# Designing a minibinder against UPF0102 protein A2Y40_02925

Target, from unclassified Candidatus Margulisiibacteriota: MTTISKNIGDSGELLASQYLTEKSYIIRETNYHSKYGEIDLIAQDADTLVFVEVKNYSKSNYISLYNAISKHKQQKIIRTAKKYLLDKQIADMPSRFDVVLFEEGHFIEHIEGAFFI

Starting binder: GEMTLEEAIRELVRLIIENQSNRPARAFYRIFRRRAENPDTEEDREIFEEALRELDEAMAARAREANQ

All structures and effects here come from comparing computed predictions, not from measurements.

## Round 1

Problem: Binder I9 (helix 1) rests against target Y62. In helix 2, R23 hydrogen-bonds to the target's G113 backbone, while R34 bonds to its I108 backbone and pairs with its E109. What do I9F, R23H and R34W do?

Solution: Predicted affinity is lower, with no reliable binding geometry. Added bulk or a lost salt bridge could be responsible. The starting design remains the running best.

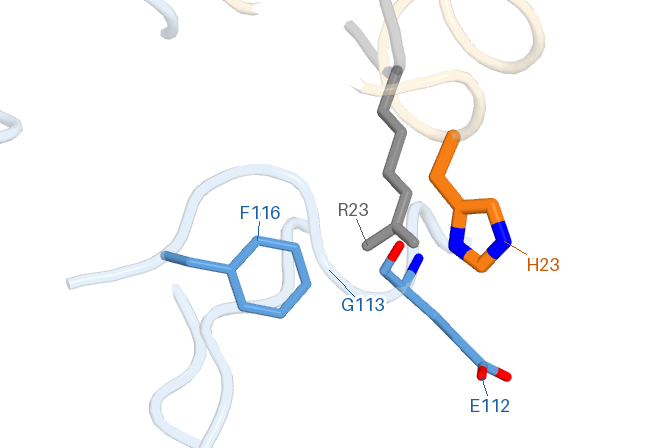
R23H near target E112, G113 and F116, with the old side chain gray, the new one orange and target residues blue. In every panel, a dashed line is a polar contact in that particular model; the text follows the consensus of the predictions, so the two can differ.

## Round 2

Problem: Binder I16 (helix 1) touches target I69, while A27 and I31 (helix 2) cover target I111, I108 and E109. How do I16V, A27R and I31D fare?

Solution: The predicted effect is negative, and the binder's placement is uncertain. Charges probably suit this largely nonpolar strand surface poorly, especially aspartate beside target E109.

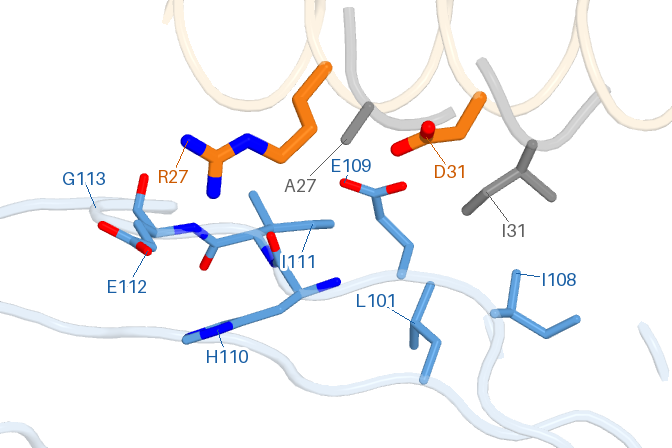
I31D and A27R, overlaid on the earlier pose, near target I108, E109 and I111.

## Round 3

Problem: Binder P24, early in helix 2, contacts target I69 and A114. What follows from P24M?

Solution: Predicted affinity is higher, making this the running best. M24 keeps both partners, and its long, flexible side chain probably fills the space between them better. Binder L12 and R35 also gain packing against target Y62, though D40 loses its salt bridge to target K59.

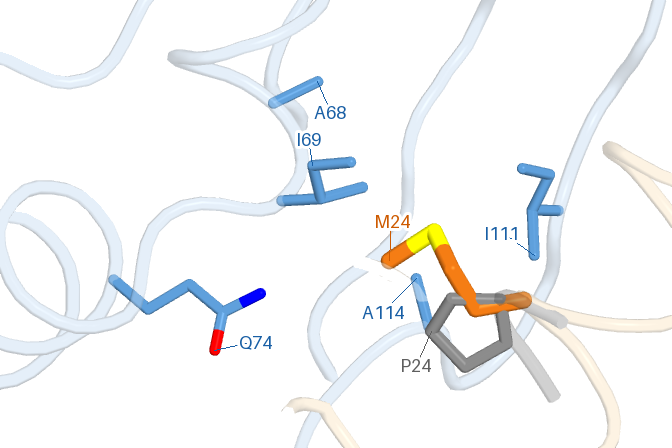
P24M with target I69 and A114.

## Round 4

Problem: In binder helix 1, A8 meets target I63, L12 meets target Y62 and L65, and E18 grazes target K71. What happens with A8L, L12P and E18Q?

Solution: Predicted affinity is much lower, and no dependable pose emerges. A mid-helix proline disrupts backbone hydrogen bonding, making L12P a suspect, although L8 could also crowd the target.

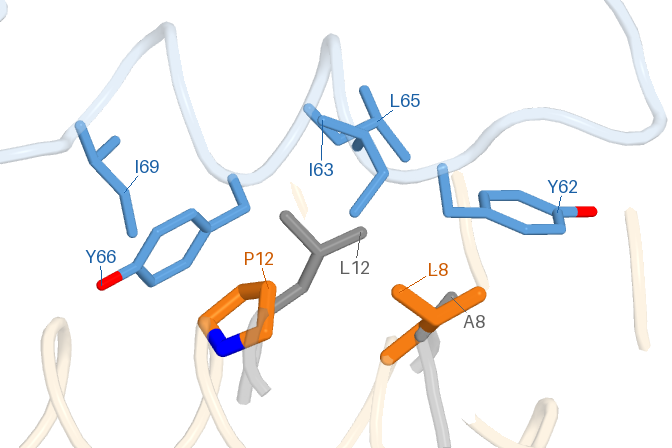
L12P and A8L near target Y62, I63 and L65.

## Round 5

Problem: Binder R34 forms a salt bridge with target E109, and F48 (helix 3) leans on target Y62. What is the effect of R34H with F48V?

Solution: The predicted effect is negative. H34 only brushes target I108, and V48 has no lasting target contact. Both shorter side chains seem unable to reach their former partners.

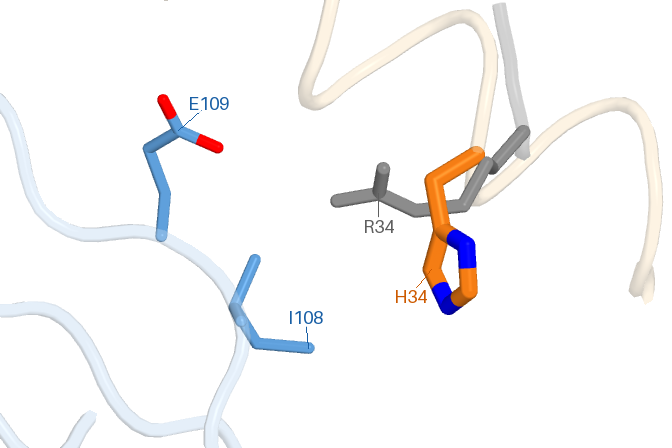
R34H with target I108 and E109.

## Round 6

Problem: Binder L12 and L15 cover target Y62, L65, Y66 and I69. In helix 2, R30 pairs with target E109, and R35 hydrogen-bonds to target Y62 near target K59. How do L12F, L15M, R30V and R35Q fare?

Solution: Predicted affinity is far lower, with no trustworthy arrangement of the complex. Phenylalanine may overfill the nonpolar patch and valine cannot form a salt bridge, but neither is tested alone.

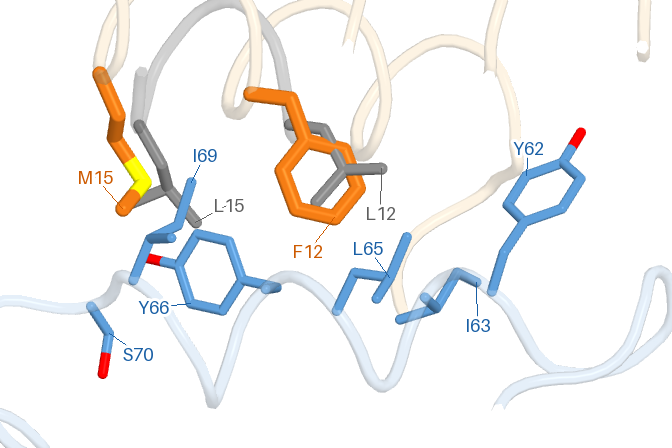
L12F and L15M near target Y62, L65, Y66 and I69.

## Round 7

Problem: The binder's N-terminal M3 touches target I63, M24 touches target I69 and A114, and R35 bonds to target Y62. R10 (helix 1) has no stable partner on the target. What do M3L, R10Q, M24P and R35A do?

Solution: The predicted effect is negative. L3, P24 and A35 make only faint contacts, and Q10 stays off the interface. Restoring proline undoes the mutation from round 3, which probably explains some of the loss.

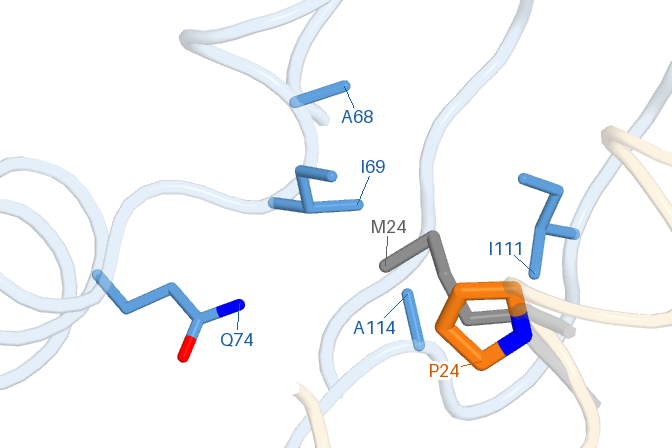
M24P with target I69, I111 and A114.

## Round 8

Problem: In binder helix 1, L15 lies against target Y66 and I69, and N19 hydrogen-bonds to target Q74. Q20 (loop) and A25 (helix 2) lack steady target contacts. What follows from L15I, N19Q, Q20N and A25Q?

Solution: Predicted affinity is higher, and all four mutations enter the running best. I15 keeps both partners, N20 skims target F116, and Q25 remains unengaged. Q19 bonds to both Q74 and the I69 backbone of the target. Its extra reach may help, though the credit cannot be divided.

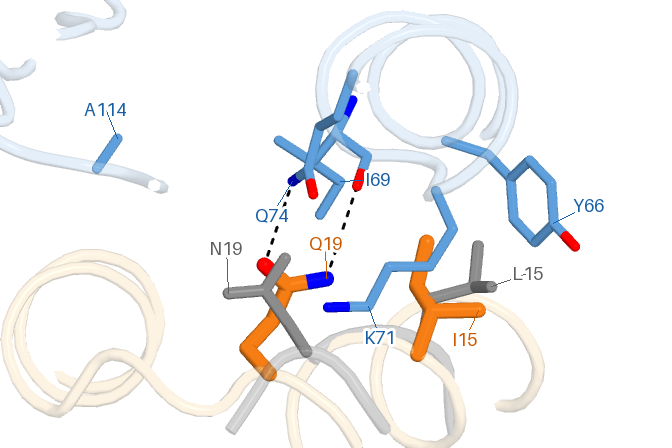
N19Q and L15I with target Y66, I69 and Q74.

## Round 9

Problem: Binder R23, at the start of helix 2, now hydrogen-bonds to the target's E112 backbone. What does R23P do?

Solution: Predicted affinity is essentially unchanged, so the running best stands. P23 trades the hydrogen bond for contact with target G113. Proline often fits a helix's first turn, which may explain the tolerance.

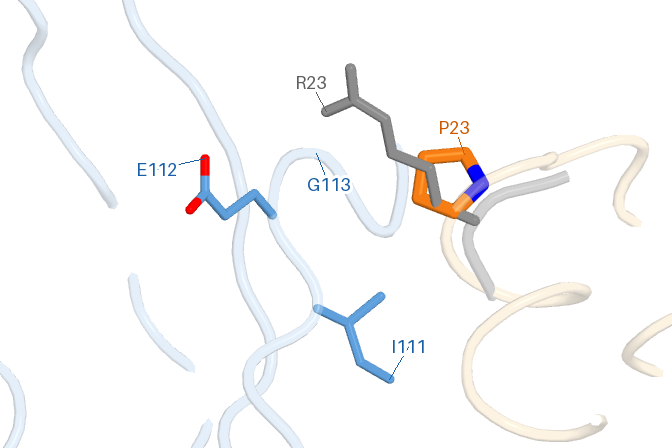
R23P with target E112 and G113.

## Round 10

Problem: Binder E11 (helix 1) lightly contacts target I63 and Y66. How does E11I fare?

Solution: The predicted effect is neutral, and the mutation is not kept. I11 settles against both residues, while binder I16 and F28 gain contacts with target I69 and L101, respectively. The added packing does not explain the flat result.

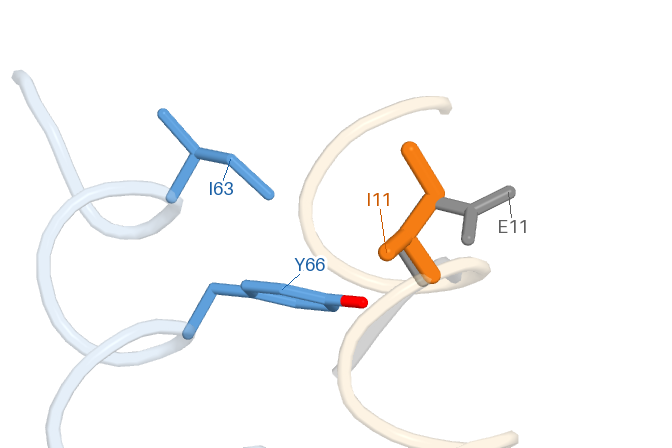
E11I with target I63 and Y66.

## Round 11

Problem: Binder E11 still grazes target I63 and Y66, and R23 bonds to the target's E112 backbone. What happens when E11L accompanies R23P?

Solution: Predicted affinity stays about level, and neither mutation is retained. L11 meets target I63, and P23 meets target G113. Position 11 may be too peripheral for nonpolar packing to matter much.

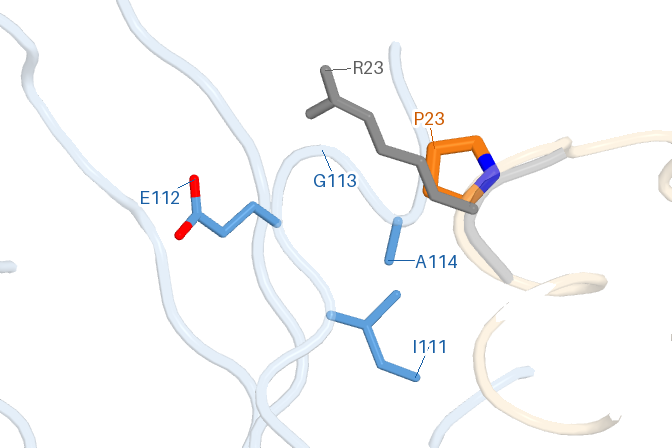
R23P with target E112 and G113.

## Round 12

Problem: Binder E11 borders target I63 and Y66, I15 covers target Y66 and I69, and M24 contacts target I69 and A114. What do E11R, I15Y and M24P do?

Solution: The predicted effect is strongly negative. Y15 adds hydrogen bonds to the target backbone from I69 to K71, but R11 and P24 make only slight contact. Binder M3 and A8 lose target I63, and L12 loses target Y62. The bulky tyrosine may displace helix 1, compounding the loss of M24.

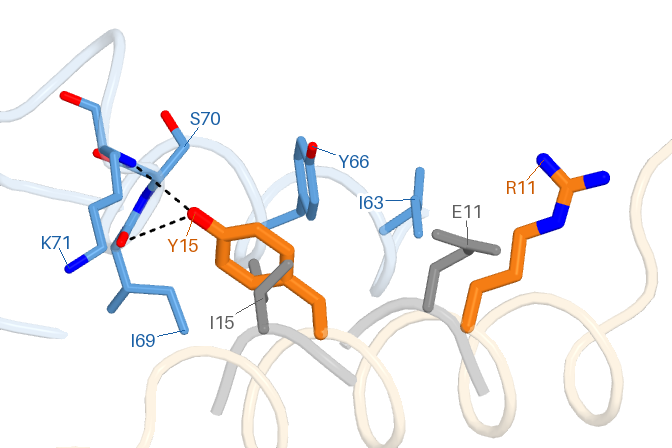
I15Y and E11R with target I63, Y66, I69, S70 and K71.

## Round 13

Problem: Binder M3 rests on target I63, and R30 forms a salt bridge with target E109. What follows from M3Y with R30Y?

Solution: Predicted affinity is much lower, and the binder cannot be placed with confidence. As in round 6, position 30 loses its positive charge, a possible cause that this pair cannot isolate.

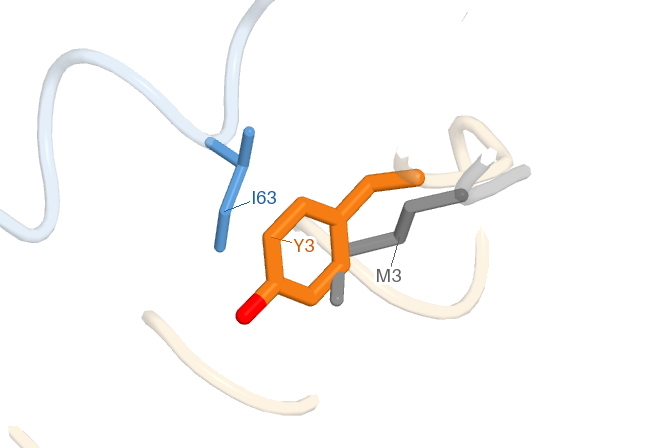
M3Y, overlaid on the earlier pose, beside target I63.

## Round 14

Problem: Binder M3 touches target I63, R14 (helix 1) hydrogen-bonds to target Y66, I15 covers target Y66 and I69, and R23 bonds to the target's E112 backbone. How do M3Q, R14M, I15D and R23K fare?

Solution: The predicted effect is sharply negative. K23 preserves its bond, but Q3 only grazes target I63, M14 disengages, and D15 retains only target Y66. Polar side chains probably match these nonpolar surfaces poorly.

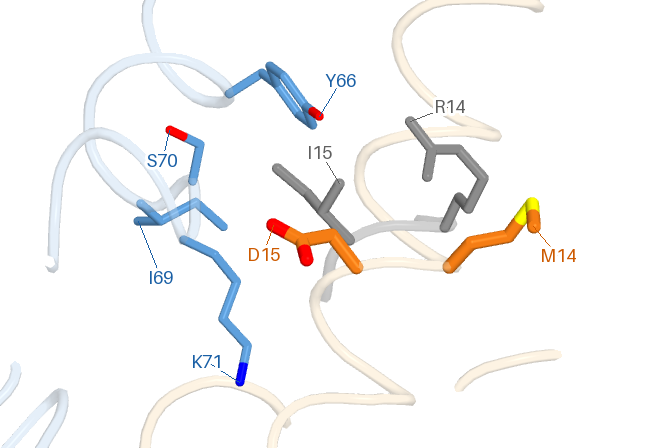
I15D and R14M near target Y66 and I69.

## Round 15

Problem: Binder L12, midway along helix 1, nestles among target Y62, L65 and Y66. What does L12M do?

Solution: Predicted affinity is far lower. M12 exchanges target Y62 for I69, binder A8 loses target I63, and binder Q19 and S21 lose their hydrogen bonds to the target backbone. Leucine's branched shape seems to seat the helix in a way that nonpolar character alone cannot.

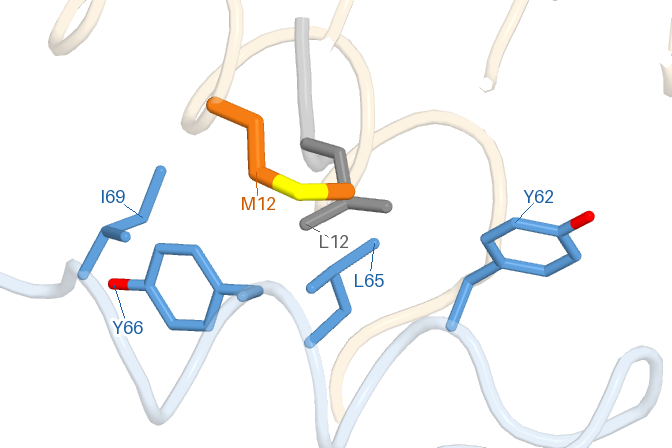
L12M with target Y62, L65, Y66 and I69.

## Round 16

Problem: Binder M3 lies against target I63, while L52 (helix 3) has no persistent target contact. What is the effect of M3Y with L52V?

Solution: The predicted effect is positive, and both mutations join the running best. Y3 presumably offers target I63 a broader surface, while V52 stays off the interface. Binder A8, I16 and F28 gain contacts with target Y62, I69 and L101, respectively. Either mutation could contribute, but tolerance of Y3 points toward R30Y as the trouble in round 13.

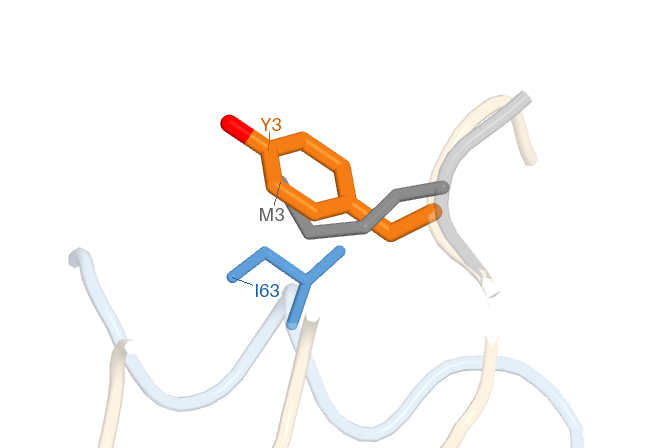
M3Y beside target I63.

## Round 17

Problem: Binder R23 bonds to the target's E112 backbone, and R35 bonds to target Y62 and pairs with target E103. Binder R62 (helix 3) makes no regular target contact. What do R23P, R35K and R62K do?

Solution: Predicted affinity is higher, so this becomes the running best. P23 meets target G113, and K62 stays unengaged. K35 keeps both polar interactions despite the like charge of nearby target K59. R23P alone was neutral, suggesting a role for the lysines or the combination, but the contacts do not explain the gain.

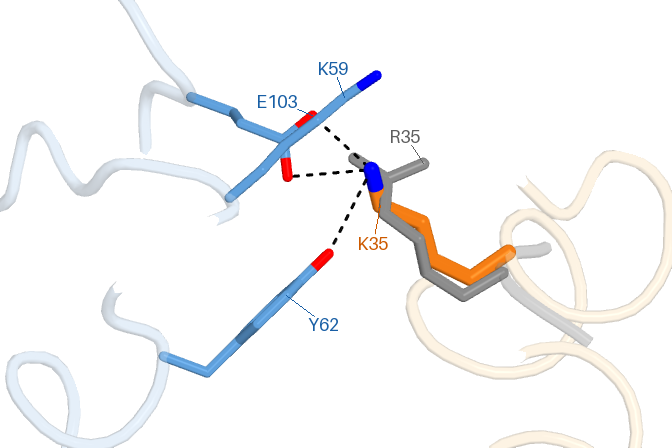
R35K with target K59, Y62 and E103.

## Round 18

Problem: Binder P23 touches target G113, while R34 bonds to the target's I108 backbone and pairs with its E109. How do P23L and R34K fare?

Solution: The predicted effect is strongly negative. K34 keeps both interactions, but L23 moves to target Q74, A114 and F115. The whole binder shifts, taking Y3 and A8 off target I63. Leucine may favor a different nonpolar site at the expense of helix 1's fit.

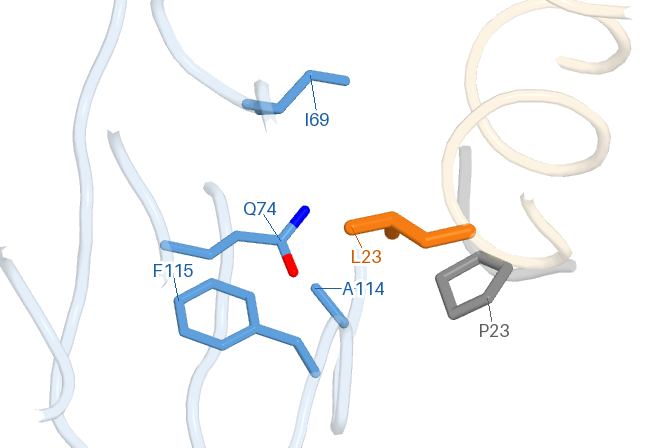
P23L near target Q74, A114 and F115, with the old binder overlaid on the new pose.

## Round 19

Problem: Binder E11 brushes target I63, S21 (loop) hydrogen-bonds to the target's A114 backbone, M24 contacts target I69 and A114, and F48 meets target Y62. What follows from E11R, S21G, M24L and F48Q?

Solution: Predicted affinity is much lower, with no credible pose. Removing serine's hydroxyl and phenylalanine's ring while reshaping position 24 may weaken several anchors at once.

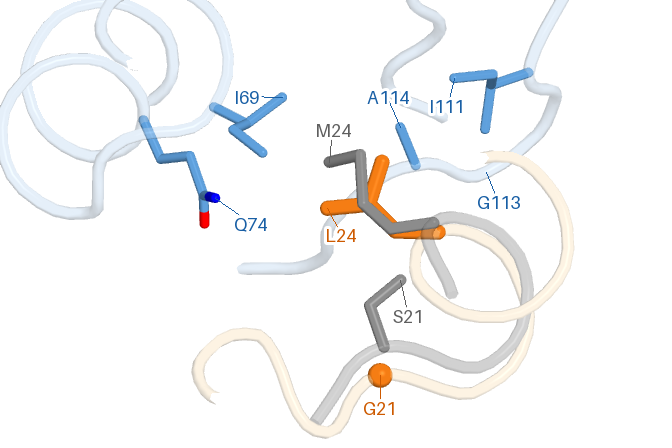
M24L and S21G near target I69, G113 and A114.

## What the predictions favor

The best design comes from round 17, with a confidently modelled interface and far higher predicted affinity than the start.

Final binder: GEYTLEEAIRELVRIIIEQNSNPMQRAFYRIFRRKAENPDTEEDREIFEEAVRELDEAMAAKAREANQ

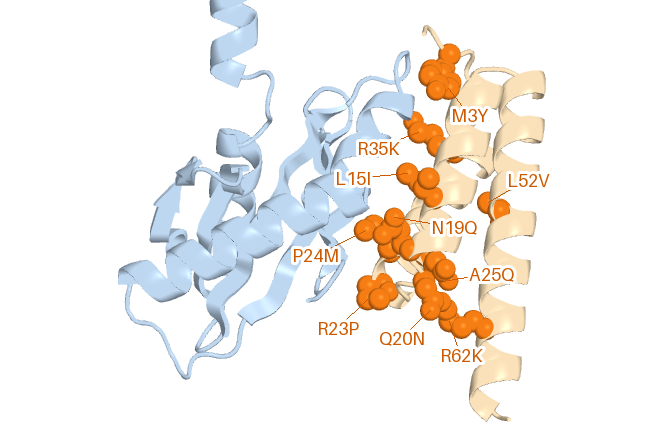
The final complex, with the target pale blue, the binder pale orange and side chains that differ from the start as orange spheres.

The predictions favor closely fitted nonpolar side chains against target Y62, I63, L65, Y66 and I69. Single mutations give the clearest evidence: leucine over methionine at binder position 12, and methionine over proline at 24. The binder's Y3, small A8, aliphatic L5, I9, I15 and I16, and aromatic F28 and F48 complete this surface, while A27 and I31 cover the target's strands.

Around it, the favored design keeps positive charges at binder positions 30, 34 and 35 for target E109 and E103, with Q19 and S21 hydrogen-bonding to the target backbone. Position 23 accepts arginine or proline, and extra packing at 11 brings no predicted gain.

Combined mutations give less certain warnings: avoid proline or phenylalanine at binder position 12, tyrosine or aspartate at 15, leucine at 23, charges at 27 and 31, and loss of the salt bridges or the ring at 48.